# An antibody Fv against an ASCH domain-containing protein

The target was an ASCH domain-containing protein from Alphaproteobacteria: MKSGKKDIELRLYDDKRKLIQIGDMIEFANFSDSRNTFCAEVVALHRAADFASLCQKIDCRRAGMESPEELIKVLAEFYPAERQKEFGVVGIEVKREE

The starting Fv, numbered sequentially along each chain: VH: EVKLEESGGGLVQPGGSMKLSCATSGFTFNDYAMDWVRQSPEKGLEWVAEIGNKKNNYATYYAESVKGRFTISRDDSKRRVYLQMNTLRAEDTGIYYCTGGDYETRYFDYWGQGTLVTVSA VL: DVVMTQTPLSLPVSLGNQASISCRSSQSYLNSNLEYLLHWYLQKPGQSPKLLIYKASNRASGVPDRFSGSGSGTDFTLKISRVEAEDLGVYFCSQAAGSTVTFGSGTKLEIK

In silico complex, binder last:
């Protein structure tokens, strides 16, 4: 059984993400319709210097990755190491409204 | 020059019906979501209804206060938006603005001058 | 149901001074791009509303840089660094969430 609802969103901790607060509701697009959304509440912000360090703090399966190695490789394609070093990274933990 | 011109307002009794029209020009109508927003002294600005463009499959959304009574529609070939209002109530009284904006972010770039709807016995 | 509270309801200000208007939501929302969909409008006397700021901090086209928006979570601020006579009117915030848009009650900016 897949226990792994993805409940951690991964981003650079850039100026926009530094504004995110515990208690914010995030509207995620559902299916192919961007206005058909479901909501999840931000319950924790997990900060680290890079995604490799973040994997020491969180279970990567909560972010939808099978292993830390997969997470690091995949995220480096979207967020190069120099960008991670500049901003740091954040795992945004959410609790989905069911 | 962008123009949105509402028409069809006026005096109507409670329980009655009315259809508002909005003629638009000067912008790429097919790229915009179109909305109706109303304004009254008691309630201020109140969003009423939205219709997405063709890319949005013309999806419609309504404020809870008007669901089941109001119907928004658009005619892309004529660059017009309509609001059919049925079972009107005194609380529906106000100036009705036609607006054009972004479907995803729901801010309203363009506003008409508004048309007054008065629901009174 | 989201409630948007604006303060103050009326703001008298001398020309050239700074003005600050607050908008508070009962529940904050972010879109899937992790952006706050909070917007500001000005309605000048006898006119329809006009967009000033979108997504909390972005000035709309043609809006002078003396207007700035900021904030996060449930608390947002519109600042006018040097008020001019043309800035008179009622300022509204709005929040997009779910399928709806909710407007604040408005702040009337007056020149004293």
């Amino acid at each position: 059984m897949k226990s792994g609802k993805k409940d951690i969103e991964l981003r650079l901790y850039d100026d926009k993400r530094k504004l995110i607060q515990i208690g914010d509701m995030i509207e995620f697009a559902n299916f192919s319709d961007s206005r058909n959304t479901f909501c999840a509440e931000v319950v924790a912000l997990h900060r680290a210097a890079d995604f490799a360090s973040l994997c020491q703090k969180i279970d990567c399966r909560r972010a939808g990755m099978e292993s830390p190695e997969e997470l690091i490789k995949v995220l480096a394609e979207f967020y190069p190491a120099e960008r991670q070093k500049e901003f740091g990274v954040v795992g945004i933990e959410v609790k989905r409204e069911e | 020059e962008v123009k949105l011109e509402e028409s069809g307002g006026g005096l109507v009794q409670p329980g009655g019906s009315m259809k508002l029209s909005c003629a638009t020009s000067g912008f790429t109508f097919n790229d915009y979501a179109m909305d109706w927003v109303r304004q009254s002294p008691e309630k201020g600005l109140e969003w009423v209804a939205e219709i997405g463009n063709k890319k949005n499959n013309y999806a419609t959304y309504y404020a809870e206060s008007v669901k089941g009574r109001f119907t928004i529609s658009r005619d892309d070939s004529k660059r017009r938006v309509y609001l059919q209002m049925n079972t009107l109530r005194a609380e529906d009284t106000g100036i009705y603005y036609c607006t054009g904006g972004d479907y995803e972010t729901r801010y309203f770039d363009y506003w008409g001058q508004g048309t007054l709807v008065t629901v009174s016995a | 149901d989201v409630v948007m509270t604006q303060t103050p309801l009326s703001l008298p200000v001398s020309l050239g001074n700074q003005a600050s208007i607050s908008c508070r939501s009962s529940q904050s929302y972010l879109n899937s791009n992790l952006e706050y969909l909070l917007h500001w409008y000005l309605q000048k006397p006898g006119q329809s509303p006009k967009l000033l700021i979108y997504k909390a901090s972005n000035r709309a086209s043609g809006v002078p840089d003396r207007f700035s928006g900021s904030g996060s979570g449930t608390d947002f601020t519109l600042k006018i660094s040097r008020v001019e006579a043309e800035d008179l009117g009622v300022y509204f915030c709005s929040q997009a969430a779910g399928s709806t848009v909710t407007f604040g009650s408005g702040t009337k900016l007056e020149i004293k």

All structures and changes in binding described here came from computation, not measurement.

## CDR-L1 and CDR-H2

Trial 1 combined VL S32T and L34K. S32 had paired backbone to backbone with target E27, and L34 had rested against target R11, I20 and I26. With these mutations, the predicted hold on the target loosened. No reliable bound structure emerged. Lysine probably suited the isoleucines and positively charged arginine poorly, though the threonine may have contributed.

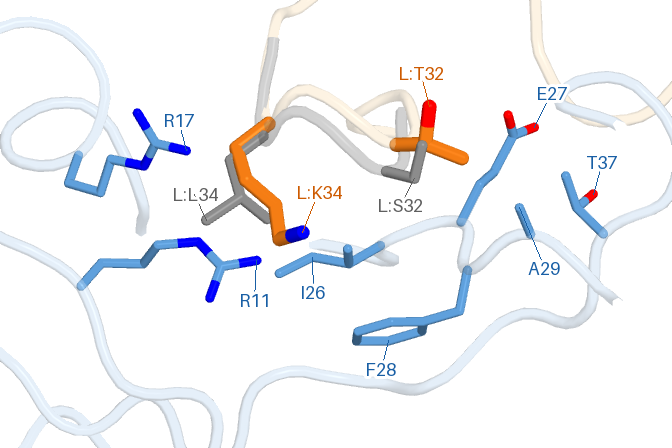
VL S32T and L34K near target R11, I26 and E27, with old side chains gray, new ones orange and target residues blue. Only one of the repeated predictions is pictured each time, with dashes for its possible hydrogen bonds; the discussion ignores those that don't recur across predictions.

Trial 2 introduced VH E50W and VL N58D. E50 had formed a salt bridge with target R35, while N58 had no lasting contact. In simulations, the variant was predicted to bind more favorably than the starting design, and it became the parent. W50 lay against R35, which found a new salt-bridge partner in VH D35, and VL D58 grazed target K16. An aromatic face for the arginine and a negative charge near the lysine could each have helped.

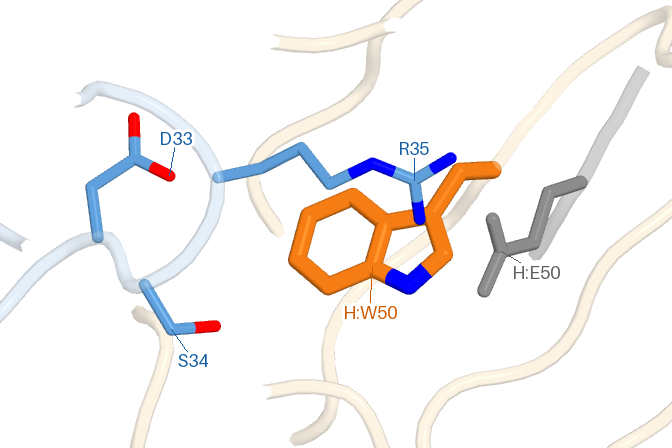
VH E50W beside target D33, S34 and R35.

## The target strand around D24 and E27

Trial 3 made VH T105S and VL Y29R. T105 had no consistent contact, and Y29 had lain across target M25 and E27. Our model suggested that the pair enhanced recognition, and both were carried forward. R29 kept that packing and added a salt bridge to E27, while VL E35 gained one to target K16. S105 stayed clear of the target, making the arginine's combination of length and charge the likelier explanation.

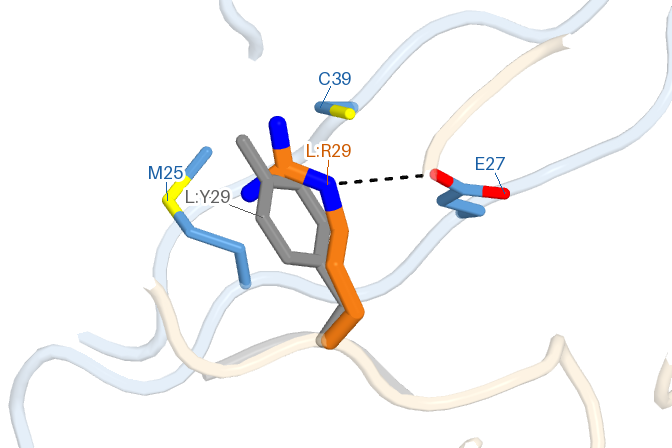
VL Y29R with target M25, E27 and C39.

Trial 4 tested VL L30A and Y36Q. The L30 side chain had nestled against target I20, D24 and I26. Y36 had leaned on D24 and hydrogen-bonded to it and to the target L19 backbone. The predicted grip weakened, so the parent stayed. A30 retained the backbone pairing with target M25 and E27 but lost the side-chain packing, and Q36 kept the hydrogen bonds while shifting onto L19. Hydrogen bonds apparently could not make up for reduced nonpolar contact.

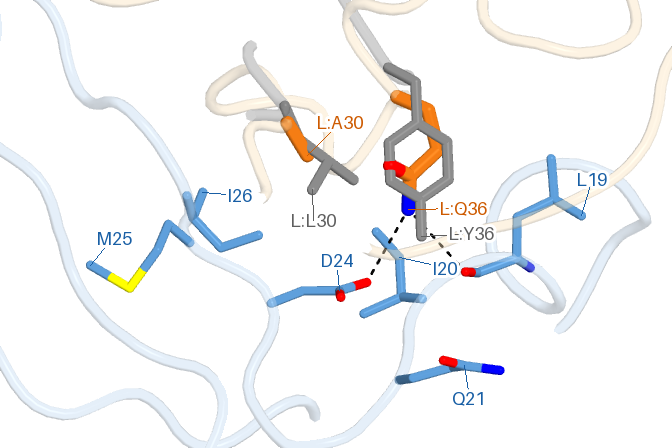
VL L30A and Y36Q among target L19, I20, D24 and I26.

## The CDR3 loops and the tip of CDR-L1

Trial 5 paired VL G98Q with S99T. The old residues had hydrogen-bonded through their backbones to target E27 and R35, respectively. The variant was computed to bind about as favorably as the parent and was not kept. Both bonds survived, Q98 reached target C39 and the T37 backbone, and T99 touched R35. There was evidently room for larger side chains, although the cost of burying polar groups may have offset the added contact.

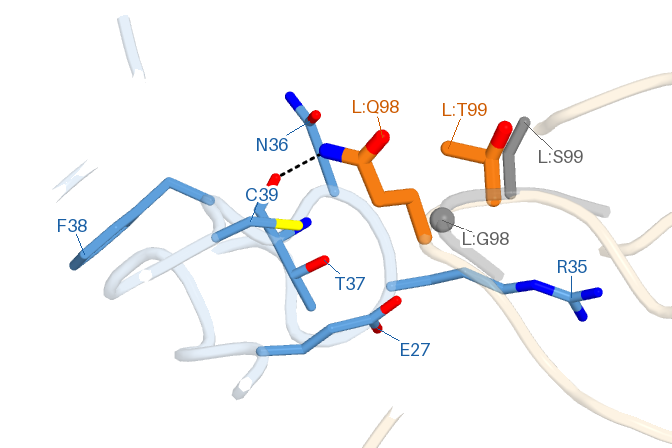
VL G98Q and S99T near target E27, R35, T37 and C39.

Trial 6 brought in VL L34R and A97P. L34 had sat against target R11, I20 and I26, whereas A97 had only brushed target E27. The model indicated that these mutations severely hindered recognition. It gave no trustworthy placement of the binder. As in trial 1, a positive charge at VL 34 may have been repelled by R11, but proline could also have distorted CDR-L3.

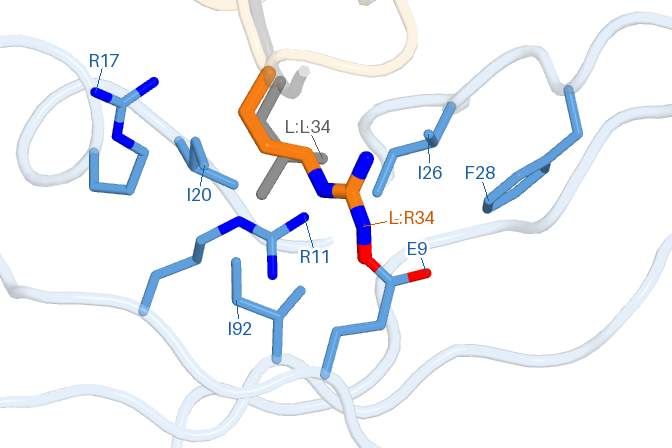
VL L34R with target R11, R17, I20 and I26.

Trial 7 made VL N33Y and S99A, at residues whose backbones had bonded to target R17 and R35, respectively. The predicted hold was essentially unchanged, and the parent stood. Y33 kept the R17 bond, which needed no particular side chain. A99 and VH W50 left R35 for target F31, which VH Y61 also engaged. Trading the arginine contacts for aromatic ones seemed to be roughly even.

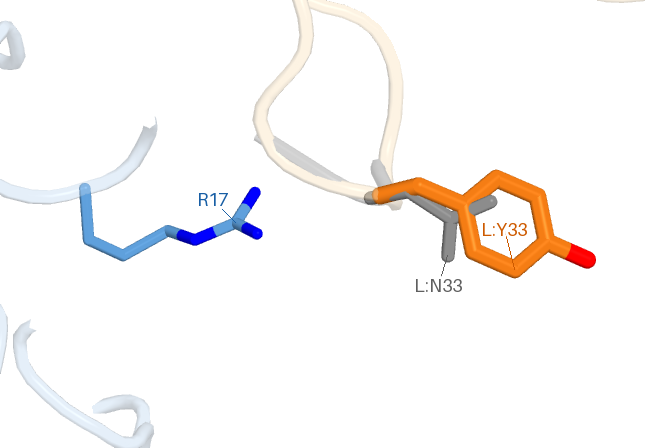
VL N33Y beside target R17.

Trial 8 combined VH E104Q and VL G98L. E104 had no stable contact in the parent, and G98 had offered only its backbone bond to target E27. In simulations of the complex, this variant was predicted to bind more favorably, and it became the new parent. L98 preserved the bond and fitted against target E27, T37 and C39, while Q104 lightly touched target F31. VH W50 and Y61 again settled on F31. Since that shift had brought no net gain in trial 7, the leucine's nonpolar packing was a plausible cause, though removing the VH charge may also have mattered.

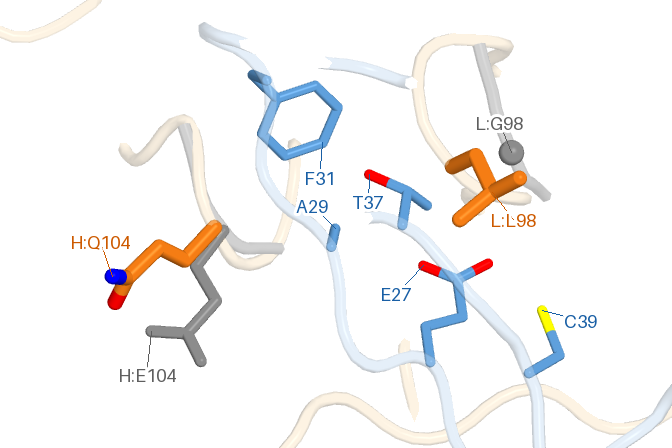
VL G98L and VH E104Q with target E27, F31, T37 and C39.

## VL L34 and the interface rim

Trial 9 introduced VH N30S and VL L34G. N30 had made no steady contact, while L34 in this parent touched target R11, R17, I20 and I26. Our model suggested that recognition suffered. S30 remained out of contact, G34 only skimmed target K16, R17 and I20, and VH W50 and Y61 lost target F31. Glycine probably left the leucine's space empty and made the loop more flexible.

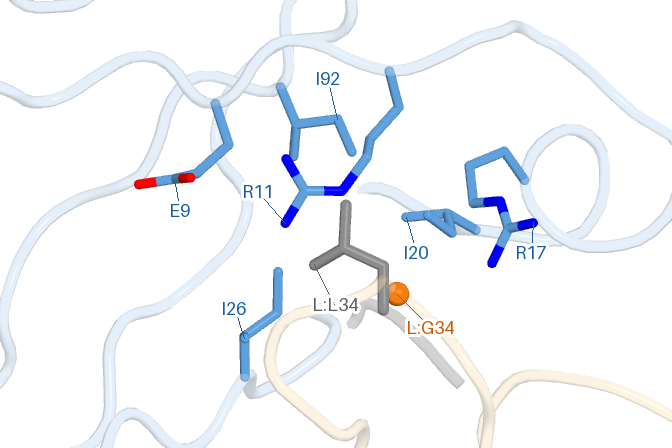
VL L34G near target R11, R17, I20 and I26.

Trial 10 repeated VL L34G, now with VL A97S. Again L34 had filled the site beside target I20 and I26, and A97 had scarcely reached target E27. With this pair, the computed hold slackened. S97 was as marginal as the alanine, while the L34 packing and the W50 and Y61 contacts with F31 disappeared again. The repetition implicated glycine, although it was never tested alone.

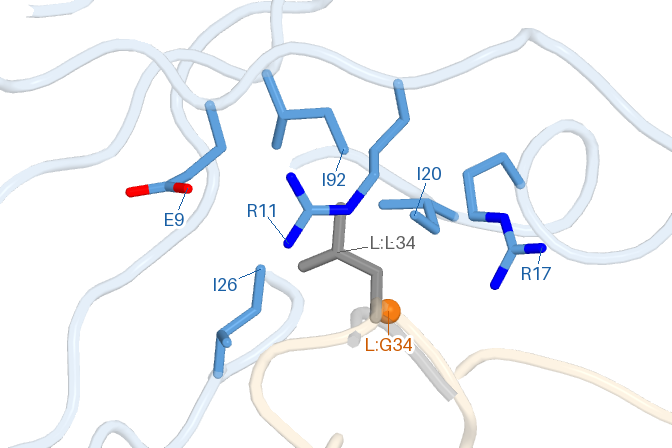
VL L34G with target E9, R11, I20, I26 and I92.

Trial 11 joined VL A97S to VH D35Y. A97 had grazed target E27, and D35 no longer had a steady partner. The variant was predicted to bind about as well as the parent and was not adopted. S97 still grazed E27, and Y35 made no lasting contact. VL R29 lost target M25 and E27, but VH R106 took over the E27 salt bridge and touched target F31, which may have compensated.

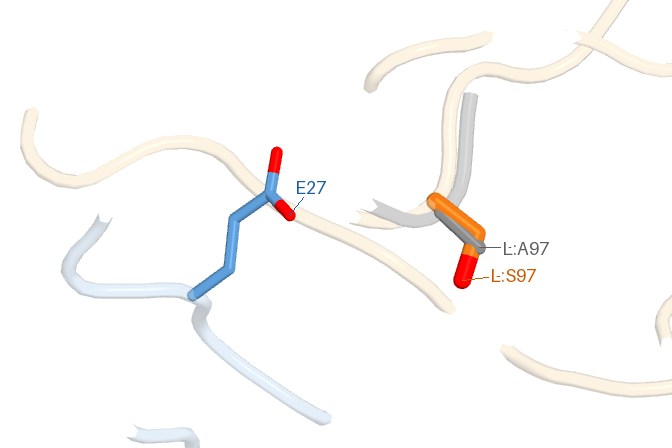
VL A97S beside target E27.

Trial 12 put VH N30S together with VL A97S, replacing one residue away from the target and one just within reach of target E27. According to the model, the combination hindered recognition. Neither position changed its contacts, so the local chemistry did not explain the result. VH W50 and Y61 again lost target F31, hinting at an indirect effect and cautioning against blaming L34G alone in trials 9 and 10.

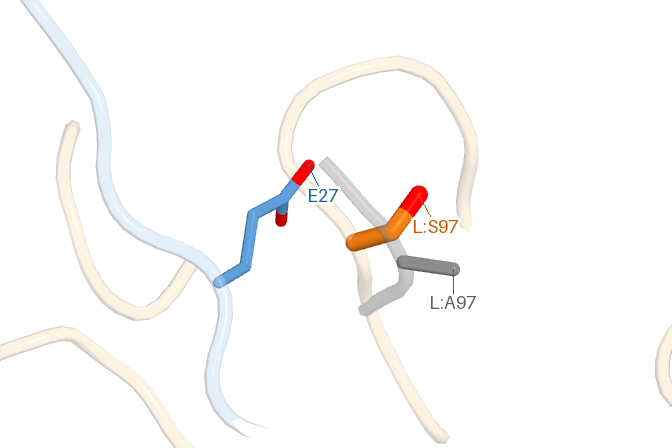
VL A97S and target E27.

## The CDR-L1 side chains and the F31 patch

Trial 13 tested VH W50E, a reversion, with VL Y36P. W50 had packed against target F31, and Y36 had engaged target D24 and the L19 backbone. The predicted hold became far looser. Neither new residue kept a steady contact, and VH Y61 also left F31. Removing aromatic support from separate parts of the interface probably explained the drop, and proline may have strained CDR-L1 as well.

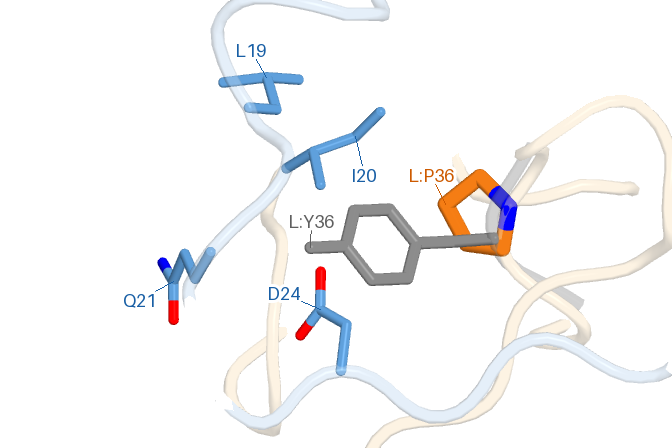
VL Y36P near target L19, I20, Q21 and D24.

Trial 14 made VL L30A and S32F. L30 had covered target I20, D24 and I26, while S32 had touched target F28 and bonded through its backbone to target R11 and E27. In simulations, the variant was predicted to bind less favorably than the parent. F32 reproduced the serine's contacts, but A30 kept only its backbone pairing, and VH W50 and Y61 lost F31. Together with trial 4, this suggested that the L30 side chain mattered.

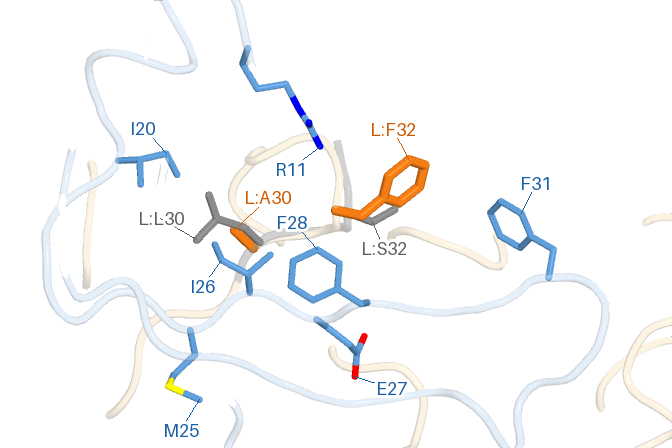
VL L30A and S32F with target R11, I20, I26, E27 and F28.

Trial 15 combined VH Q104L and VL L37R. The old residues had made glancing contact with target F31 and E27, respectively. Our model suggested that the pair impaired recognition. R37 formed a salt bridge with E27, but L104 had no stable contact, VL R29 slipped off target M25, and VL L98 left target C39. Another arginine at E27 may have crowded its neighbors for little benefit.

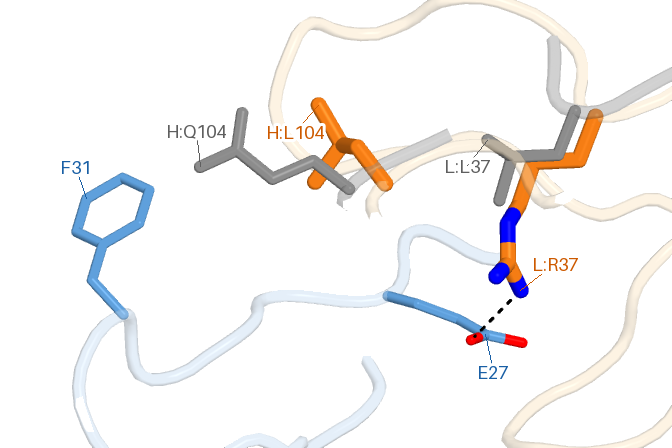
VL L37R and VH Q104L with target E27 and F31.

## The resulting design

The best design came from trial 8 and carried VH E50W, E104Q and T105S with VL Y29R, N58D and G98L. It was predicted to bind far better than the start, with moderate confidence in the modelled interface.

Its sequence was: VH: EVKLEESGGGLVQPGGSMKLSCATSGFTFNDYAMDWVRQSPEKGLEWVAWIGNKKNNYATYYAESVKGRFTISRDDSKRRVYLQMNTLRAEDTGIYYCTGGDYQSRYFDYWGQGTLVTVSA VL: DVVMTQTPLSLPVSLGNQASISCRSSQSRLNSNLEYLLHWYLQKPGQSPKLLIYKASDRASGVPDRFSGSGSGTDFTLKISRVEAEDLGVYFCSQAALSTVTFGSGTKLEIK

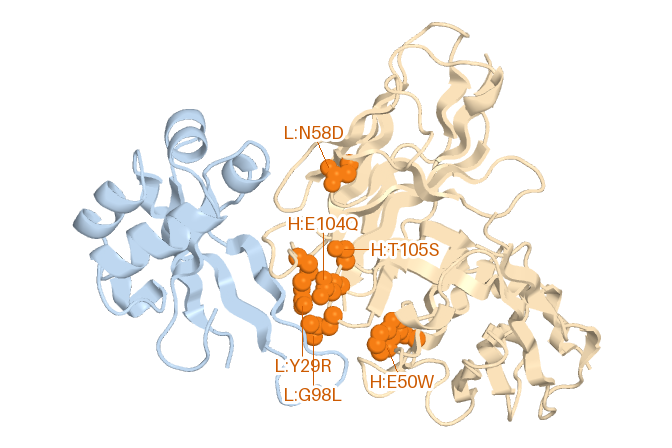
The whole final complex, with the target pale blue, the binder pale orange and side chains that differ from the start as orange spheres.

## What the target asks of a binder

The predictions favored an interface carried mainly by CDR-L1, with the backbones of VL 30 and 32 paired to target M25 and E27. Around that pairing, they favored leucines at VL 30 and 34 against target I20 and I26, and tyrosine at VL 36 against target D24. They also favored arginine at VL 29 for target E27, with acidic residues at VL 35 and 58 facing target K16. Beyond that loop, the preferred arrangement placed leucine at VL 98 against target T37 and C39, and aromatics at VH 50 and 61 against target F31.

The predictions disfavored designs with a positive charge or glycine at VL 34, alanine at VL 30, proline at VL 36 or 97, or an extra arginine at VL 37. Because every trial changed two residues, these preferences remained inferences from pairs.